Side-chain swaps in a minibinder for a Shinella LuxR family protein

The target was a regulatory LuxR family protein from Shinella, possibly a single domain of it.

Target sequence: MAAAQVSNGLLSTLSRRQHEILMELVKGHSAKTIAEHLGIHPRTVEAHIYRIYRKTGTHGIVQLMEVFFAQL

Starting binder: PLTEQDRRIGKALLRTFARKVKRTGDPGLVVAIMVEYFSEDNLRRFLEYLREAKRRGEGNPADVELIISIVEAALAAA

A model of the two together, with the target as the first chain:
């Protein structure tokens, strides 16, 4: 529906790196595990997670999963 | 063992996926989403939540049974 496509536009503002981190978050991986998998510092992962929450309008993993899976 | 966060996530996922099946008419799509995006451990934790919800009579019974069957199918496919 048109409303869902507009909401997908908000999720499409994530960077490539942020999409990769989102996929790890959905699988339940911690920032430390994500950092190991992606070969970057955990503090960099935490900064991306913060921006993902801001860009998606969520403030925790529960809301993030709801928004993500509702739009698939 | 289920944490409080596991139960919060389980409740949100039950609502979200039950709604998606109703809107799309396609439970196989939801099986595929679960196989792609959830670890086996996360699926088993979600299943434990759903079975607990069934025992306690929590949520819409038809939705709980539907999502149990979908999670079981996803685990069999993993």
């Amino acid at each position: 529906m048109a409303a869902a496509q507009v909401s997908n536009g908000l999720l499409s503002t994530l960077s490539r790196r942020q999409h990769e981190i989102l996929m790890e978050l959905v699988k339940g991986h911690s920032a430390k595990t994500i950092a190991e998998h992606l070969g970057i510092h955990p503090r960099t992962v935490e900064a991306h997670i913060y921006r993902i929450y801001r860009k998606t309008g969520t403030h925790g993993i529960v809301q993030l999963m709801e928004v993500f899976f509702a739009q698939l | 063992p289920l944490t409080e966060q596991d139960r919060r996530i389980g409740k949100a996922l039950l609502r979200t996926f039950a709604r998606k099946v109703k809107r799309t008419g396609d439970p196989g799509l939801v099986v595929a989403i679960m196989v792609e995006y959830f670890s086996e451990d996360n699926l088993r934790r979600f299943l434990e939540y759903l079975r607990e919800a069934k025992r306690r009579g929590e949520g819409n019974p038809a939705d709980v049974e539907l999502i149990i069957s979908i999670v079981e199918a996803a685990l069999a496919a993993a």

All structures here were modelled, and every effect on binding came from a computed interface score rather than a measurement.

The first candidate combined L13P and I33M and was predicted to bind worse than the starting design, which remained the reference. Binder Leu13 had rested on target Phe69, whereas proline met Glu66; Met33 kept isoleucine's contacts with target Phe69 and Leu72. The binder shifted, reaching target His59 and Lys27 but losing the salt bridge from its Arg15 to Glu66. Proline may have distorted the first helix, though neither swap was tested alone.

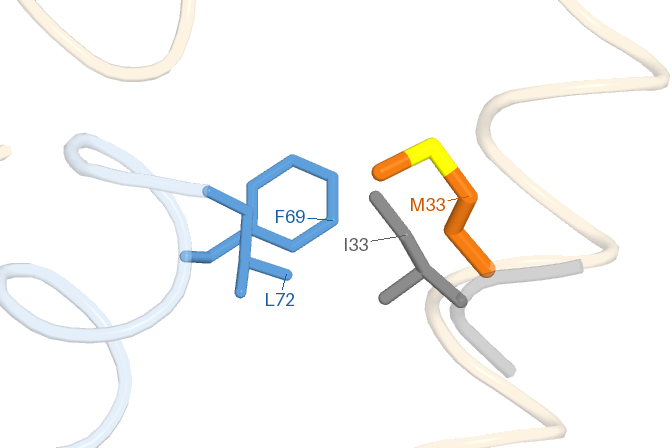
I33M beside target Phe69 and Leu72, with the old side chain in gray, the new one in orange and target residues in blue. Here and below, any dashes link polar atoms that lie close in one sampled model; only those that persist from model to model count as bonds in the text.

K20S was expected to hurt greatly. Binder Lys20 had hydrogen-bonded to the backbone of Phe69, Ala70 and Leu72 at the end of the target chain. With serine, no reliable complex emerged, probably because its short side chain could not reach those groups.

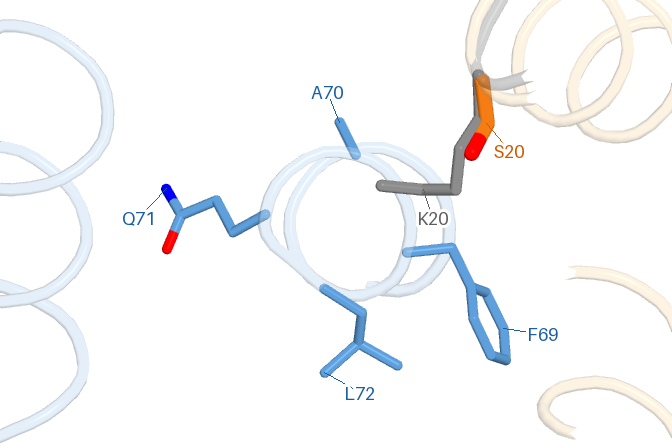
K20S laid onto the reference pose, with target Phe69, Ala70, Gln71 and Leu72.

By the score, L13I was far inferior. Leucine's contact with target Phe69 gave way to an uncertain binding arrangement. The two isomers are similarly hydrophobic, so shape may have mattered: isoleucine branches closer to the backbone.

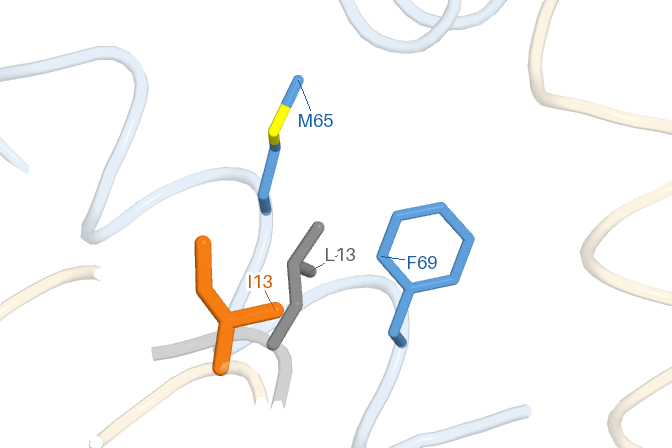
L13I superimposed on the reference pose, near target Met65 and Phe69.

A candidate carrying R15K and T16N was predicted to bind much worse. In the binder's first helix, Arg15 had paired with target Glu66, and Thr16 had lain against Phe69 and Ala70. Lysine preserved the charge and asparagine added polarity, but the model could no longer place the binder with confidence.

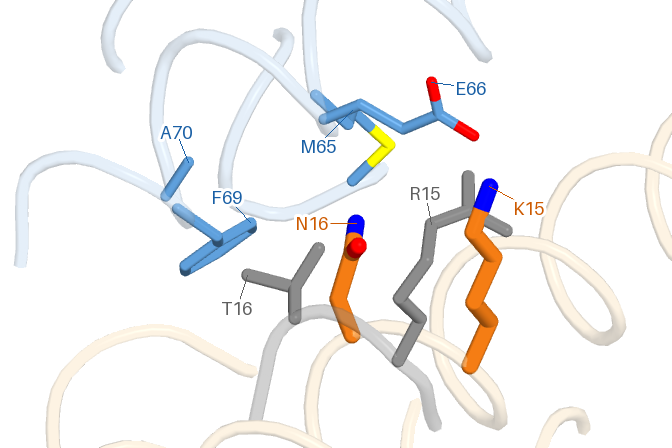
R15K and T16N with target Met65, Glu66, Phe69 and Ala70.

Y37L was also far inferior by the score. Tyr37, in the binder's second helix, had touched target Met23, Phe68, Phe69 and Leu72. Leucine gave no dependable pose, suggesting that a smaller aliphatic group could not cover this broad hydrophobic patch as the ring had.

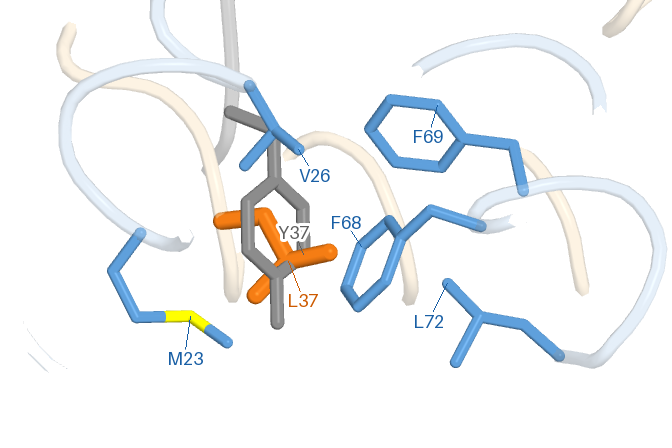
Y37L among target Met23, Val26, Phe68, Phe69 and Leu72.

The small swap T16S brought a large drop in predicted binding. Serine retained threonine's hydroxyl but lacked its methyl group, and the binder's position became uncertain. That carbon plausibly supplied the packing against target Phe69 and Ala70.

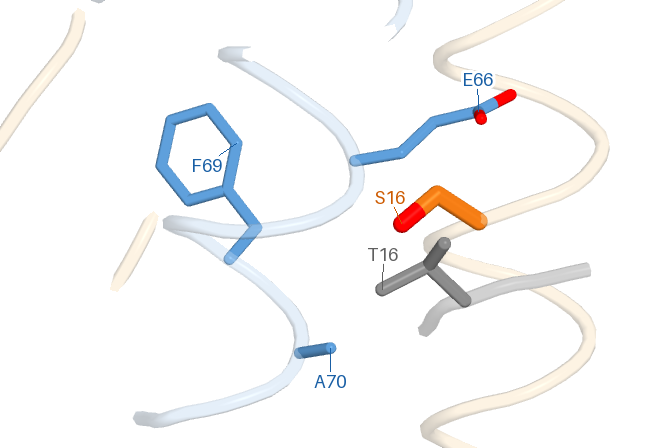
T16S next to target Glu66, Phe69 and Ala70.

E36P was expected to hurt severely. Binder Glu36 had made no lasting contact with the target, yet the candidate lacked a credible docked structure. Proline has no backbone amide hydrogen and may have disturbed the second helix immediately before Tyr37.

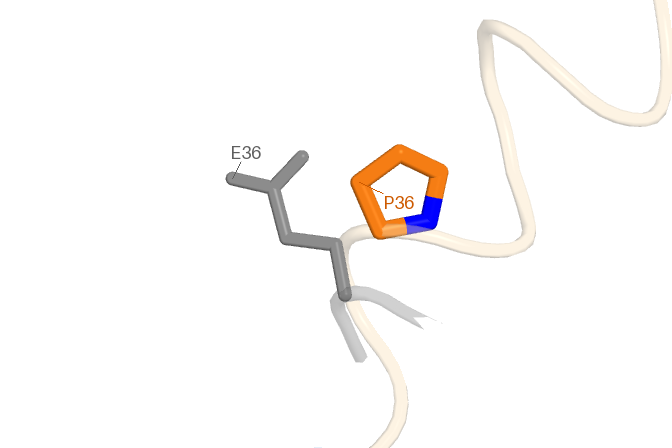
E36P, with no target residue near enough to draw.

Together, L13F and Y37L were predicted to bind far worse. Both binder positions had touched target Phe69, and no clear pose survived moving the aromatic ring from one to the other. Y37L had already done comparable harm alone, so this said little about phenylalanine at 13.

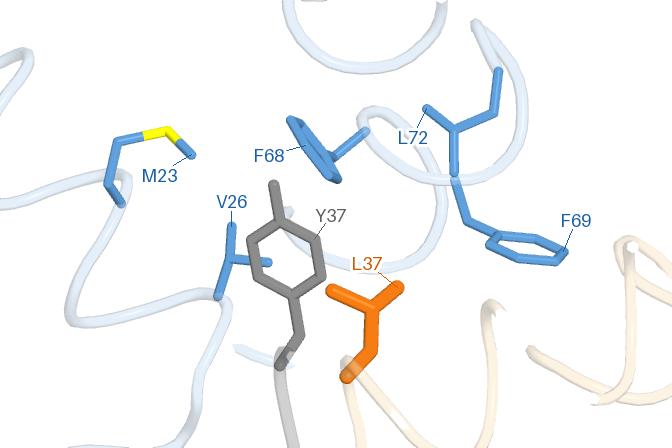
Y37L from the paired swap, with target Met23, Val26, Phe68, Phe69 and Leu72.

G28D left predicted binding about unchanged and was not carried forward. Neither glycine nor aspartate at this position in the binder's second helix touched the target consistently, so the added charge apparently had little to attract or repel there.

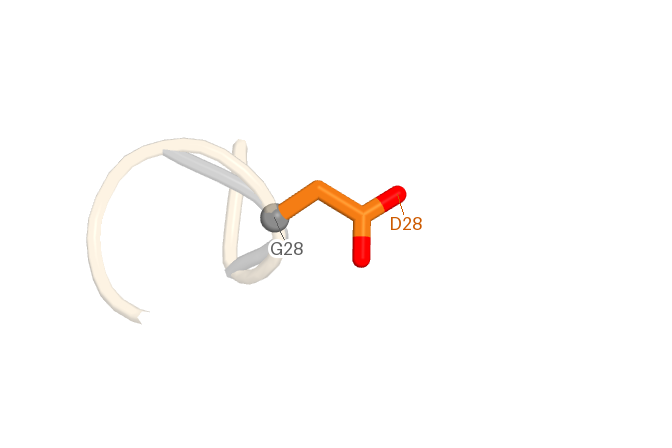
G28D with the old binder laid onto the new pose and no target residue close enough to show.

The F17Y candidate was far inferior by the score. Binder Phe17 had leaned on target Phe69, and adding a hydroxyl left the binding mode unresolved. The site may have lacked room for the extra atom, or a partner for its polarity.

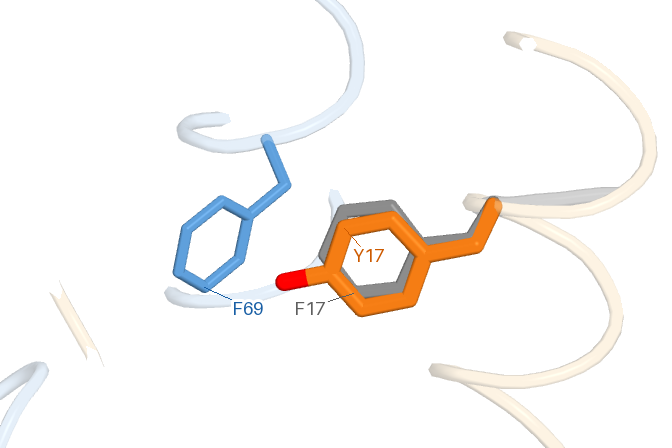
F17Y laid onto the reference pose beside target Phe69.

T16R was expected to hurt greatly as well. Although target Glu66 lay nearby, arginine produced no trustworthy complex. A long, charged side chain seemed a poor substitute for threonine's compact fit against target Phe69 and Ala70.

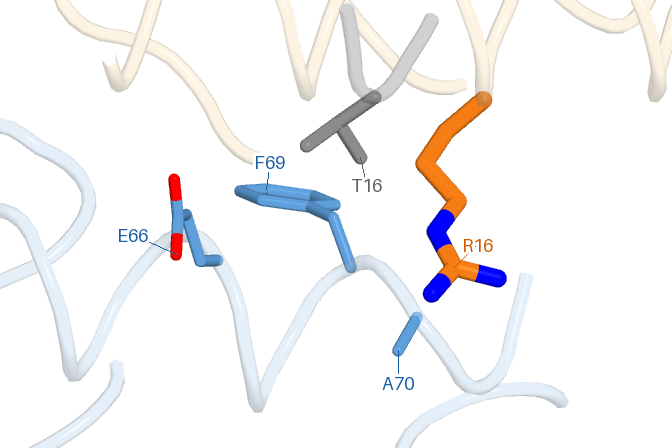
T16R with target Glu66, Phe69 and Ala70.

Pairing T16F with K20I made predicted binding much worse. One swap put a bulky ring where threonine had met target Phe69 and Ala70; the other removed the amine that had bonded to the target backbone. Either could explain why the model found no convincing arrangement.

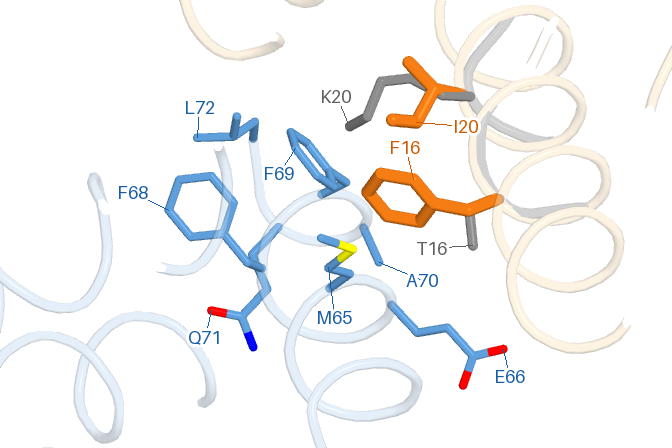
T16F and K20I placed on the reference pose, with target Met65, Glu66 and Phe68 through Leu72.

F38E proved far inferior by the score. From a binder loop, Phe38 had joined the hydrophobic side chains around target Phe69. Glutamate yielded no settled pose, presumably because a carboxylate is costly to bury against a nonpolar surface.

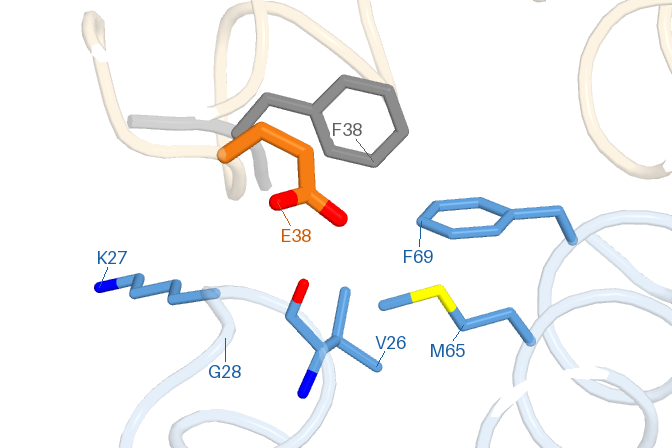
F38E overlaid on the reference pose, with target Val26, Lys27, Gly28, Met65 and Phe69.

With K20V, the binder was predicted to bind far worse. Valine could not donate lysine's hydrogen bonds to the backbone of target Phe69, Ala70 and Leu72, and the docking was again uncertain. Taken with serine, this suggested that the position needed both reach and a donor.

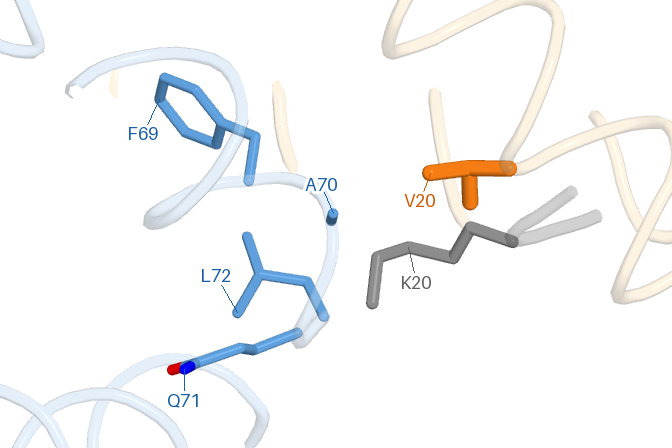
K20V near target Phe69, Ala70, Gln71 and Leu72.

N42F was expected to help, and this candidate became the reference. Asn42, in the binder's third helix, had hydrogen-bonded to the backbone of target Lys27. Phenylalanine gave up that bond and instead lay against target Gly28 and Met65, with Val26 and Lys27 also bordering the ring. Glycine has no side chain to obstruct a flat ring, and methionine pairs well with aromatics, so the added nonpolar contact probably outweighed the lost bond.

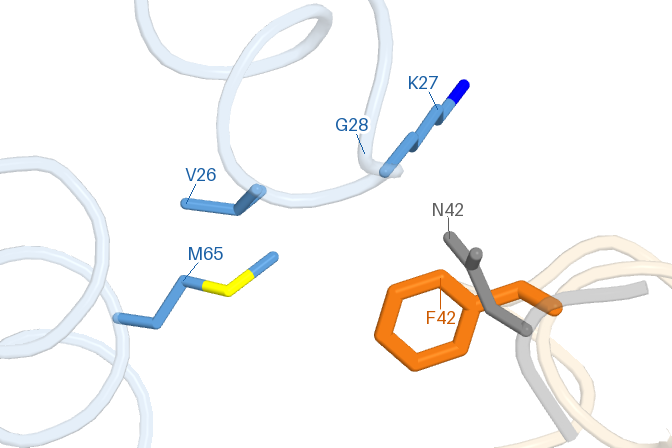
N42F with target Val26, Lys27, Gly28 and Met65.

T16N, now tried alone, was predicted to bind much worse than the new reference. Threonine's contacts with target Phe69 and Ala70 gave way to an unreliable pose. Like serine and arginine, asparagine lacks a branch next to the backbone, which pointed to a need for compact nonpolar bulk there.

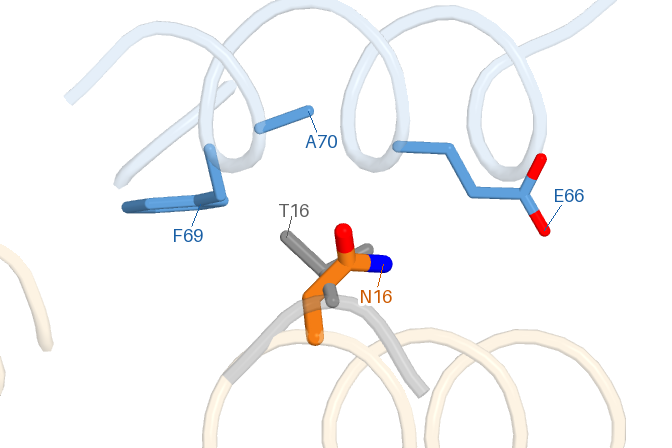
T16N beside target Glu66, Phe69 and Ala70.

F17W was far inferior by the score. Tryptophan still touched target Phe69, and binder Ile9 gained a contact with target Ile61. However, binder Thr16 lost touch with Ala70, and Lys20 lost its hydrogen bond to the Phe69 backbone. The larger ring may have displaced its neighbours, consistent with a site already too tight for tyrosine.

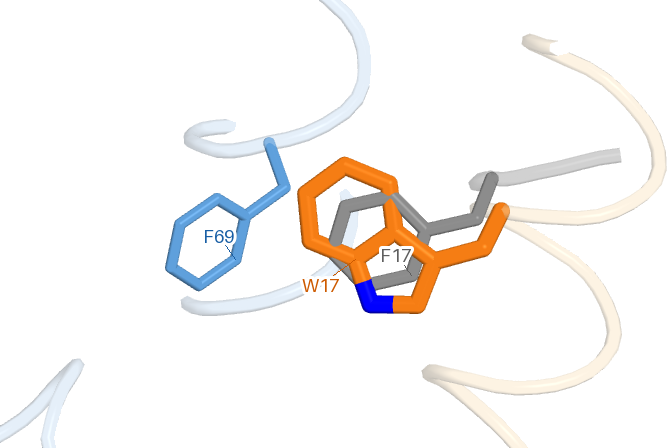
F17W against target Phe69.

The candidate with T16V and F38M was superior by the score and replaced the reference, keeping Phe42. Valine, shaped like threonine but with a methyl in place of the hydroxyl, held the contacts with target Phe69 and Ala70 and added Glu66. Methionine kept a hydrophobic contact with Phe69, as phenylalanine had. Elsewhere, binder Gln5, Ile9 and Tyr37 picked up contacts with target Ile61, Val62 and Met23, respectively. Valine fitted the pattern emerging at 16, but the gain could not be assigned to either swap alone.

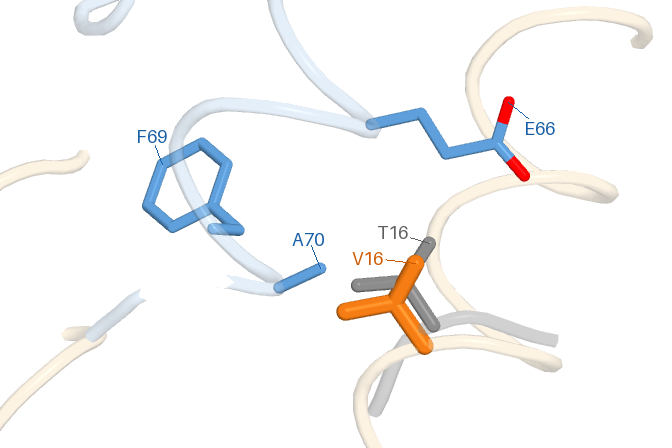
T16V with target Glu66, Phe69 and Ala70.

R15N with F42Y was expected to hurt, and the reference stood. Asparagine lost arginine's salt bridge to target Glu66 and made no stable contact in its place. Tyrosine stayed against target Lys27, Gly28 and Met65 but no longer touched Val26. Either loss, or both, could have lowered the predicted affinity.

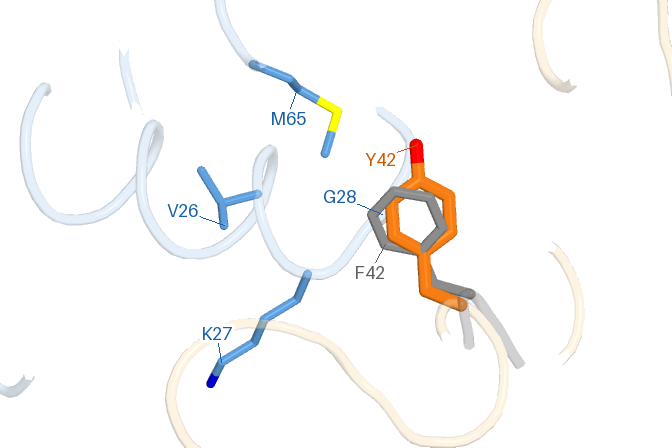
F42Y with target Val26, Lys27, Gly28 and Met65.

The best design overall thus carried T16V, F38M and N42F. It was predicted to bind far better than the starting binder, and its interface was modelled with confidence.

Final binder: PLTEQDRRIGKALLRVFARKVKRTGDPGLVVAIMVEYMSEDFLRRFLEYLREAKRRGEGNPADVELIISIVEAALAAA

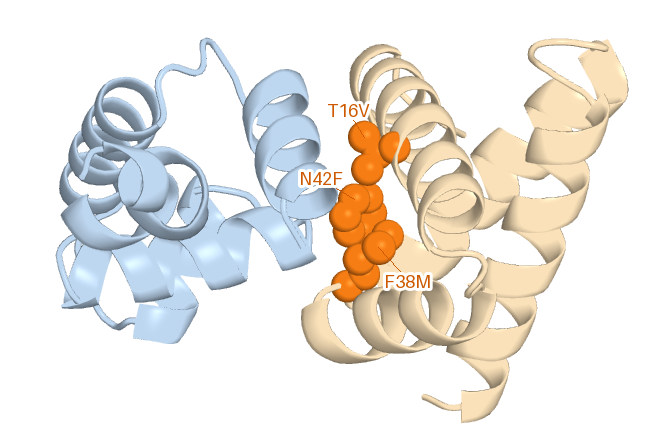
The final complex, with the target in pale blue, the binder in pale orange and side chains that differ from the start as orange spheres.

For this target, the predictions favored a close-fitting hydrophobic cluster around its Phe69. On the binder, that meant leucine at 13, a compact branched residue at 16, phenylalanine at 17, isoleucine at 33 and a nonpolar side chain at 38, with valine at 16 and methionine at 38 as the best pair. Tyr37 extended the cluster to target Met23, Phe68 and Leu72, and a phenylalanine at 42 covered target Val26 through Gly28 and Met65. At the edges, the favored design used Lys20 to bond to the target's terminal backbone and Arg15 to pair with Glu66, although Arg15 was never changed alone.

The predictions argued against proline in the contacting helices, isoleucine at 13, a smaller or more polar residue at 16, larger rings at 17, leucine at 37, negative charge at 38 and short side chains at 20. Around target Phe69, even one methyl removed or one hydroxyl added was computed to cost a great deal.